User: How does a small helical binder grip a surface that mixes greasy and aromatic side chains with charges and exposed backbone? The target is the mRNA interferase HigB from Deinococcus, and the binder has 89 residues.

Target: MNVIAFKTLQAFAAECPDAEASLAAWYKHVRAAEYRSFADVKADFGSADWVEGFIVFNIGGNKYRLIVSPNFTYKTFFVKHILTHRQYDNWEP

Starting binder: SEEEKEERIKKNVAELREQLRNIKRLFRRIIKKDGDLAALKEVEKQLDEFIEFAEYYKDDPGGAYLLREGKMTKAYAQKVLAEVRKRLQ

This is the structural model for those sequences.
């Protein structure tokens, strides 16, 4: 999948340096993969959730939620948010 | 240290270059599928954000090139956007 995330990743890396390695691993894996639907994503990421048109990934064990808007037609993920677990509890899609 | 600052700049310019490649890949895929107006607007938004960040590196030779390339890509994306809007009328 193509991944568009520059501004969002830069903002998060400034706040949460301990997530950098986990995000880099996620980015590398997703870039090498090709997903046709959420079902394909779920097969790779068993803890991934579908929430109101977004895909939610667990990053750094259970510390962070990576929120992605997928476009399967153009094989592209748009990174929208990277939230702590507490921030995610308050997130409104 | 001066060495740490130079390495951080190189890393940031490399990430900026990677982002432009990813935006161009999206743009190419949209063109191949006869253009989606909403997707082309997203490309324009992503290029605006890219240009904003690339300006911080305009005095770095790698950064200056990326800024110019981003602006040229935006101009072309705007032309394609205008063509798609005409087809929908």
């Amino acid at each position: 999948m193509n991944v568009i995330a520059f501004k969002t990743l830069q903002a998060f890396a400034a706040e949460c340096p301990d997530a950098e390695a986990s995000l880099a691993a996620w980015y590398k894996h997703v870039r090498a993969a090709e997903y046709r639907s959420f079902a394909d994503v779920k097969a790779d990421f068993g803890s991934a959730d579908w929430v109101e048109g977004f895909i939610v990934f667990n990053i750094g064990g259970n510390k962070y939620r990576l929120i992605v808007s997928p476009n399967f037609t153009y094989k592209t993920f748009f990174v929208k948010h990277i939230l702590t677990h507490r921030q995610y509890d308050n997130w409104e899609p | 240290s001066e060495e740490e600052k130079e390495e951080r700049i190189k890393k940031n310019v490399a990430e900026l270059r990677e982002q432009l490649r990813n935006i161009k890949r999206l743009f190419r895929r949209i063109i191949k599928k006869d253009g989606d107006l909403a997707a082309l607007k997203e490309v324009e938004k992503q290029l605006d954000e890219f240009i904003e960040f690339a300006e911080y590196y305009k005095d770095d030779p790698g950064g200056a090139y990326l800024l110019r390339e981003g602006k040229m890509t935006k101009a072309y994306a705007q032309k394609v956007l205008a063509e798609v809007r005409k087809r929908l009328q």

Reply: It has to cover the nonpolar patches without stranding polar groups away from water. Every structure and effect here is computed, with nothing measured in a lab. Each design is compared with the template, the best one so far.

User: Does Q19L+E42V reduce the binder's hold on the target?

Reply: Yes, the predicted hold is reduced. In the template, Q19 touches target F6 and hydrogen-bonds to its backbone, while E42 rests against target F78. Leucine's side chain cannot make that bond, but this design has no reliably modelled placement, so the cause is uncertain.

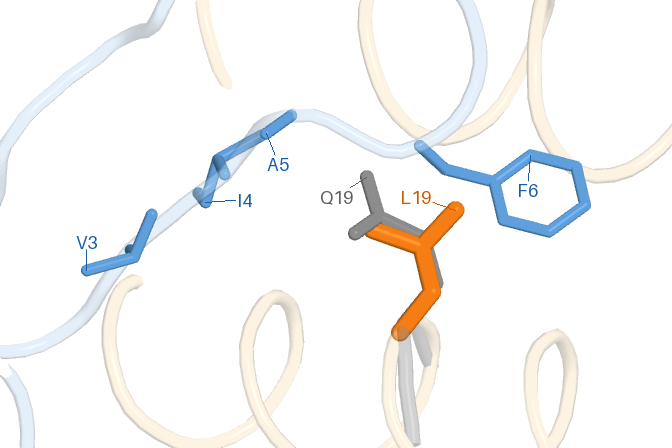
Q19L overlaid on the template's pose near target V3, I4, A5 and F6, with the old side chain gray, the new orange and the target blue. Only one of the repeated predictions is pictured each time, with dashes for its possible hydrogen bonds; only those that persist from model to model count as bonds in the text.

User: Is binding preserved with N12V?

Reply: Preserved and greatly improved, in the prediction. On the binder's first helix, N12 only grazes target Q10, whereas valine sits against Q10 and A11, probably covering them better. Elsewhere, binder Q46 gains target F78 and binder D36 leaves target Y74. This becomes the template.

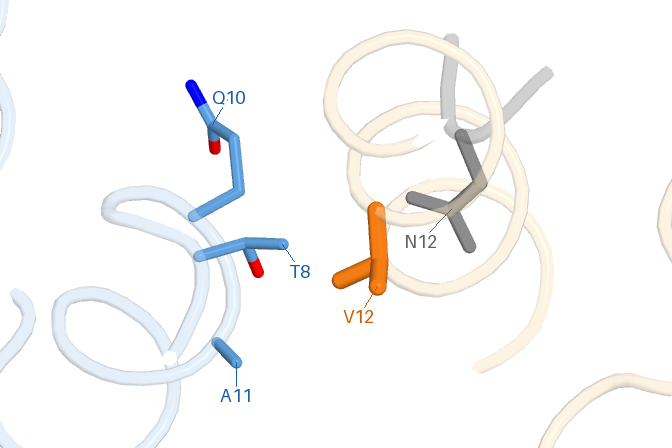
N12V beside target T8, Q10 and A11.

User: If we introduce R8K, should we expect improvement?

Reply: No, expect no meaningful change. R8, early in the first helix, hydrogen-bonds to target Q10, touches A14 and forms a salt bridge with E20. Lysine keeps no stable contact, so the contacts don't explain the tolerance. The template keeps arginine.

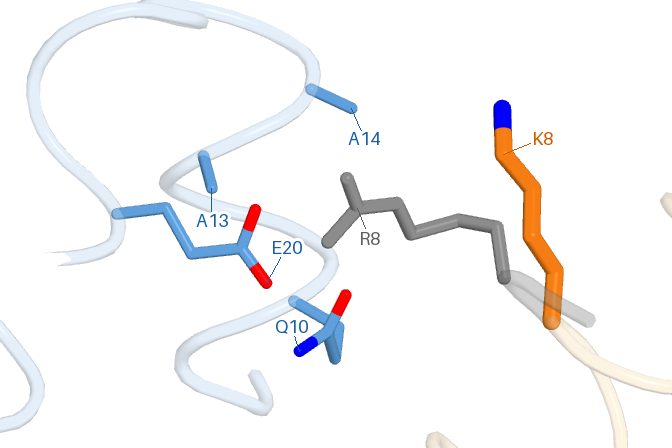
R8K with target Q10, A13, A14 and E20.

User: Does E15M+Q46S loosen the hold?

Reply: No, the modelled hold becomes firmer, and both mutations join the template. Binder E15 lies along target T8, L9 and Q10, bonding to backbone; methionine instead meets L9 and F12, plausible partners for a greasy chain. Binder R8 and K11 also gain target F12. On the second helix, serine largely gives up glutamine's packing against target I4 and F78. Neither mutation can take the credit alone.

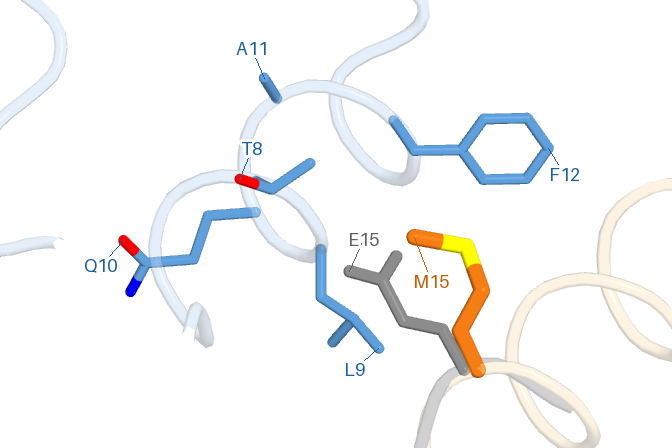
E15M among target T8, L9, Q10, A11 and F12.

User: Does the E18I design preserve binding?

Reply: No, predicted binding falls sharply. Midway along the first helix, E18 hydrogen-bonds to target Y27 and pairs with the charge of R31. Isoleucine merely brushes Y27, and binder N22 loses its own bond to that tyrosine. This patch seems to need a polar partner.

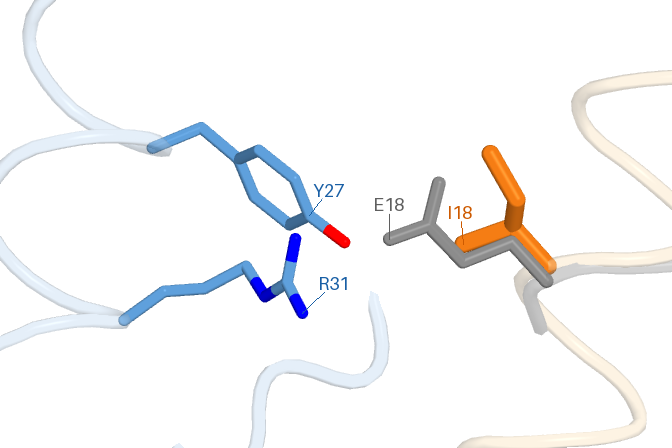
E18I facing target Y27 and R31.

User: Should we expect R8D to improve the binder?

Reply: No, expect a decline. In this template, R8 lies against target F12 and forms a salt bridge with target E15. Aspartate holds neither, and binder K11, V12 and M15 all lose F12. A short acid probably suits this acidic neighborhood poorly.

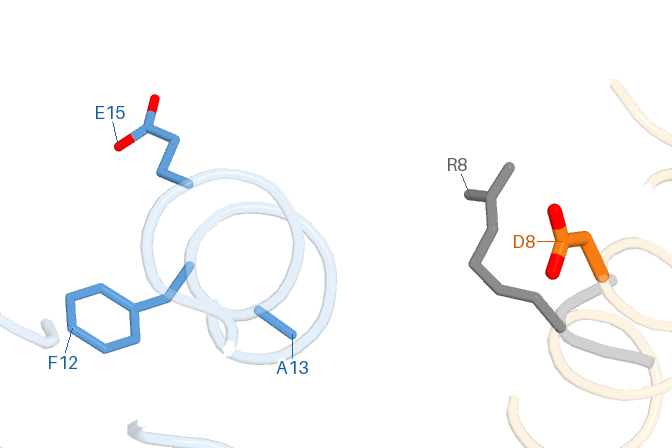
R8D near target F12, A13 and E15.

User: Does M15V+R25K+L26W weaken the grip?

Reply: Yes, the predicted grip is much weaker. Valine loses methionine's contacts with target L9 and F12, lysine drops arginine's hydrogen bond to target N2, and tryptophan keeps target Y74, T76 and F78 but loses I4. Any of these first-helix changes could contribute.

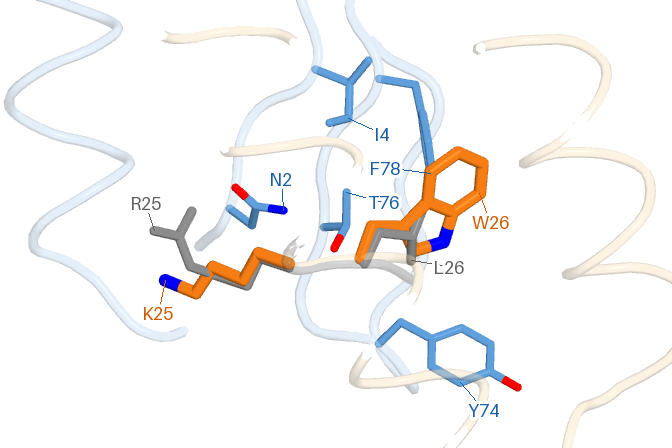
L26W and R25K with target N2, I4, Y74, T76 and F78.

User: Is binding retained with L26K?

Reply: No, computed binding is greatly reduced. Binder L26 nestles among target I4, Y74, T76 and F78. The lysine design has no trustworthy pose to inspect, but burying a charge in that largely nonpolar cluster is likely costly.

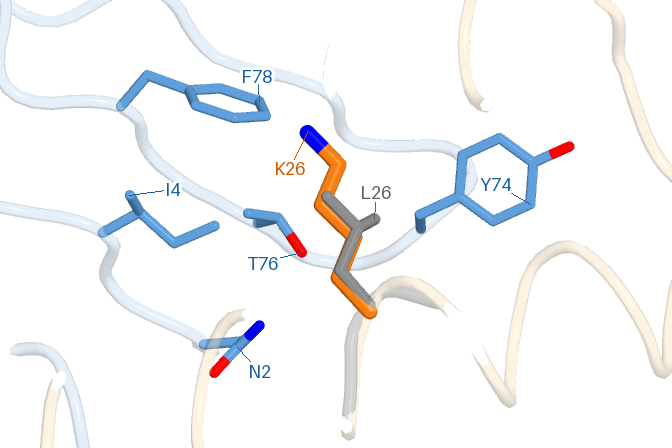
L26K overlaid on the template's pose, with target N2, I4, Y74, T76 and F78.

User: Would R29E+D36E+F53I be expected to help?

Reply: No, expect a steep decline. Binder R29 hydrogen-bonds to the backbone of target Y74 and K75; glutamate only leans on Y74. In the binder's loop, D36 touches that tyrosine in this template, while E36 doesn't. On the second helix, isoleucine loses the ring's contacts with target F6, L9 and Q10. The three effects cannot be separated.

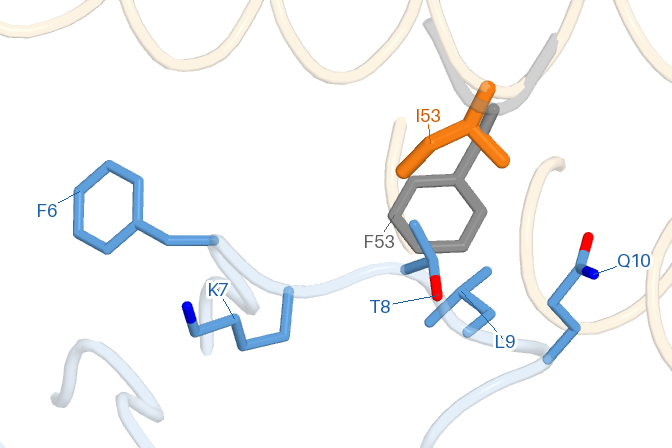
F53I beside target F6, K7, T8, L9 and Q10.

User: Does K11V+F50H+E69R reduce the hold?

Reply: No, the hold is predicted to strengthen, and all three enter the template. Binder position 11 touches target F12 before and after, position 50 likewise stays on target F6, and position 69, on the third helix, has no lasting target contact either way. These contacts leave the gain unexplained.

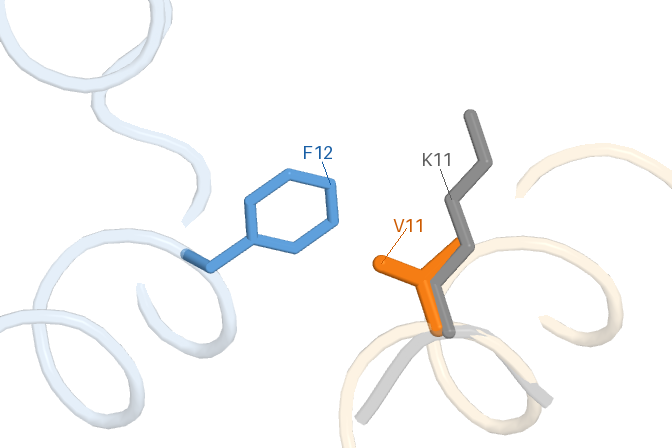
K11V next to target F12.

User: Is binding preserved in the R8I design?

Reply: No, modelled binding drops a long way. Binder R8 now touches target F12 and E15, bonds to the F12 backbone and pairs with E20. Isoleucine does none of this, and binder V11 and V12 also lose F12, suggesting that arginine steadies this stretch.

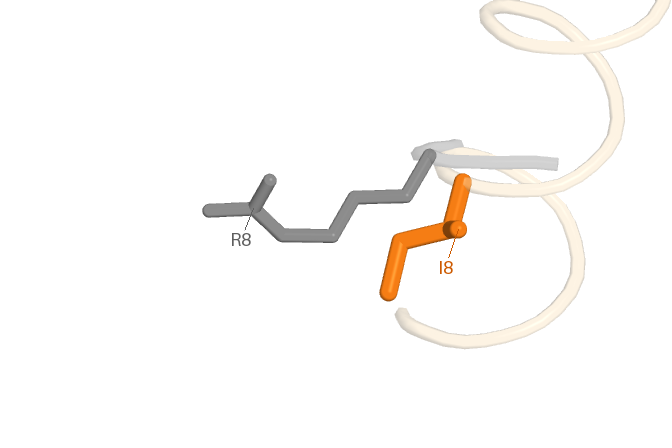
R8I, with the old binder overlaid on the new pose and no target residue near enough to draw.

User: If we introduce R29M, should the binder improve?

Reply: No, expect about the same binding. Methionine still lies against target Y74, although the backbone bonds to Y74 and K75 disappear, as does binder R25's bond to target N2. Packing may matter more here than hydrogen bonding. The template retains R29.

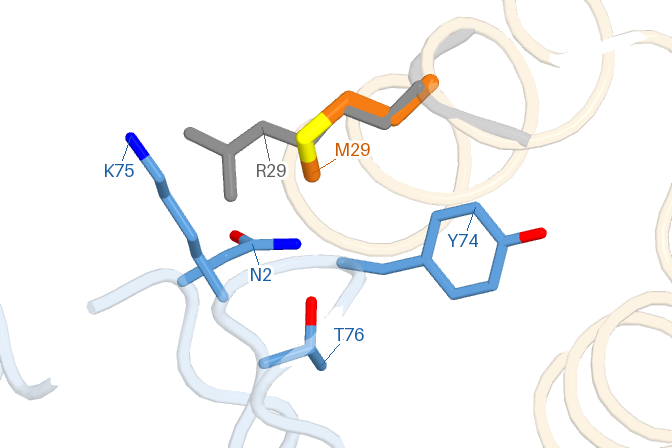
R29M with target N2, Y74, K75 and T76.

User: Does N22D+L26W+R29I weaken the hold?

Reply: Yes, the predicted loss is large. Binder N22 hydrogen-bonds to target N2, V3, Y27 and R31. Aspartate keeps the V3 backbone bond and forms a salt bridge with R31, but both it and binder E18 lose their bonds to Y27. Tryptophan retains leucine's partners, while isoleucine touches target Y74 and K75 without bonding. A disrupted polar network or tryptophan's bulk could be responsible; neither is isolated.

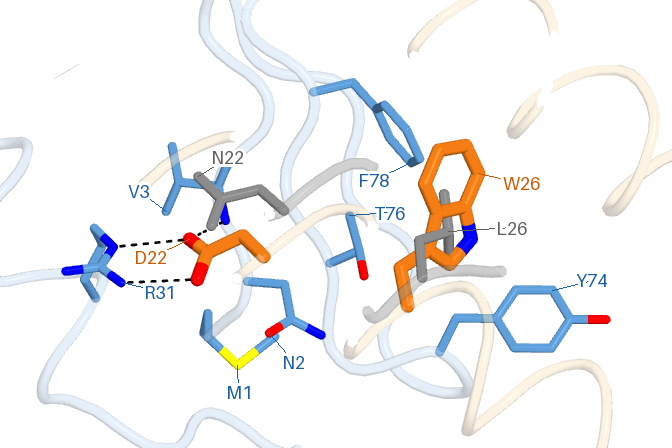
L26W and N22D with target N2, V3, R31, Y74, T76 and F78.

User: Is binding maintained with E6K+R8F+V11K?

Reply: No, it is predicted to be far weaker. Binder position 6 has no stable target contact either way. Phenylalanine loses arginine's links to target F12, E15 and E20, and lysine loses valine's contact with F12. That resembles R8I, though the other mutations may contribute.

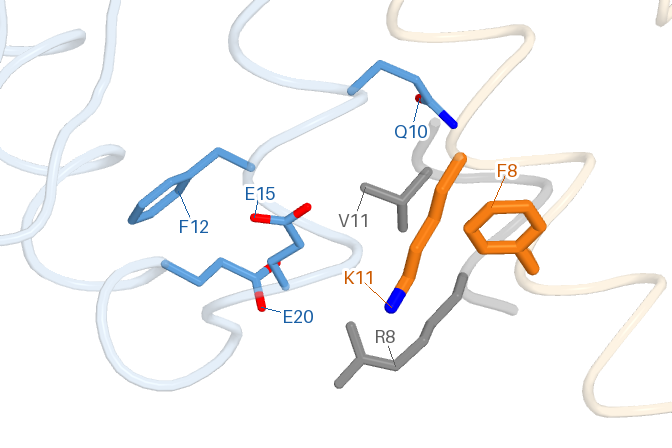
R8F and V11K near target Q10, F12, E15 and E20.

User: Should we expect a gain from E18H+R29I+F53V?

Reply: No, expect a decline. Histidine only skims target Y27, where glutamate makes a hydrogen bond. Isoleucine stays on target Y74 without arginine's backbone bonds, and valine reaches target L9 but no longer F6 or Q10. Since R29M is tolerated, binder positions 18 and 53 seem the likelier causes.

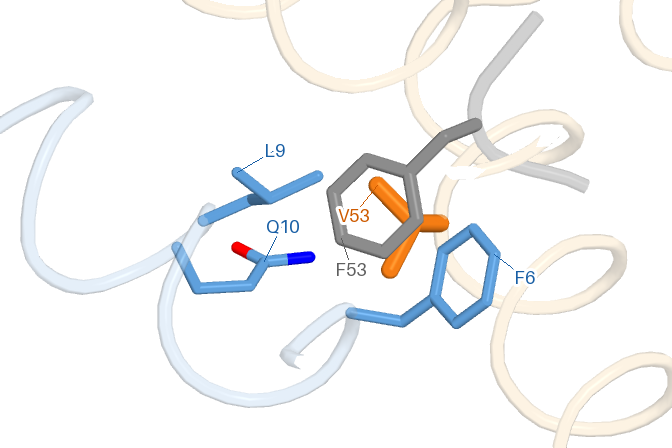
F53V facing target F6, L9 and Q10.

User: Does R8Y preserve binding?

Reply: No, computed binding is much reduced. Tyrosine just grazes target Q10 and A14, replacing none of arginine's interactions, and binder V11 and V12 again lose target F12. Even with a hydroxyl, a ring apparently cannot replace the flexible positive side chain.

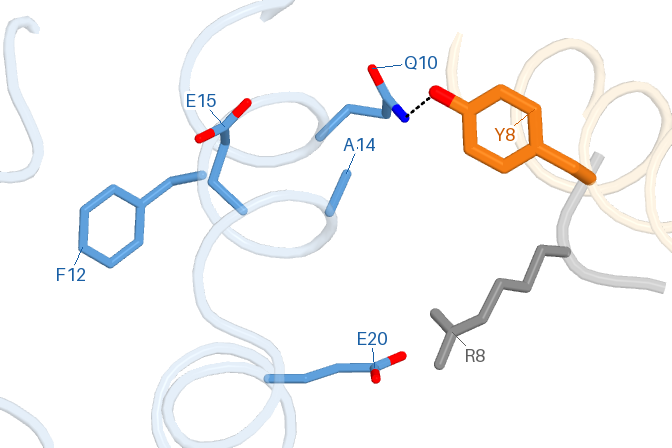
R8Y with target Q10, F12, A14, E15 and E20.

User: Which design comes out best overall?

Reply: The one carrying K11V+N12V+E15M+Q46S+F50H+E69R, with a confidently modelled interface and far better predicted binding than the start: SEEEKEERIKVVVAMLREQLRNIKRLFRRIIKKDGDLAALKEVEKSLDEHIEFAEYYKDDPGGAYLLRRGKMTKAYAQKVLAEVRKRLQ

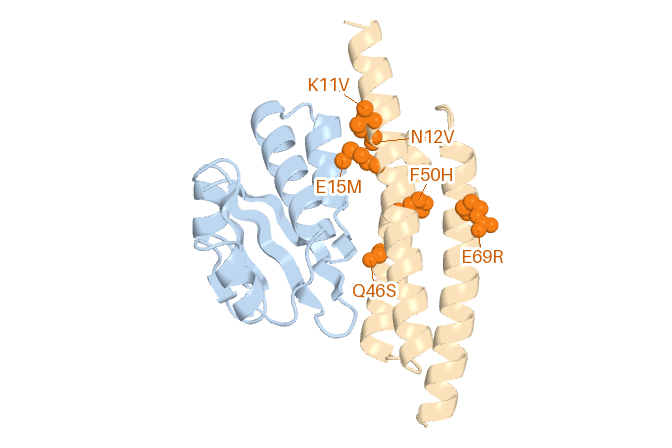
The whole final complex, target pale blue and binder pale orange, with side chains that differ from the start as orange spheres.

User: What does this target want from a binder?

Reply: The predictions favor a first helix that alternates nonpolar and polar patches to match the target. Binder V12 and M15 cover target L9 and F12, with the clearest evidence for valine, and binder L26 fills the cluster of target I4, Y74, T76 and F78. Between them, binder E18 and N22 supply hydrogen bonds around target Y27. From the second helix, F53 covers target F6, L9 and Q10, though it is only varied alongside other mutations.

Binder position 8 favors a long, positive side chain near target E15 and E20: arginine, with lysine tolerated in an earlier template. Position 29 accepts arginine or methionine against target Y74. The predictions argue against aspartate, isoleucine or a ring at binder position 8, isoleucine at 18 and lysine at 26, and less certainly against tryptophan at 26 or smaller side chains at 53.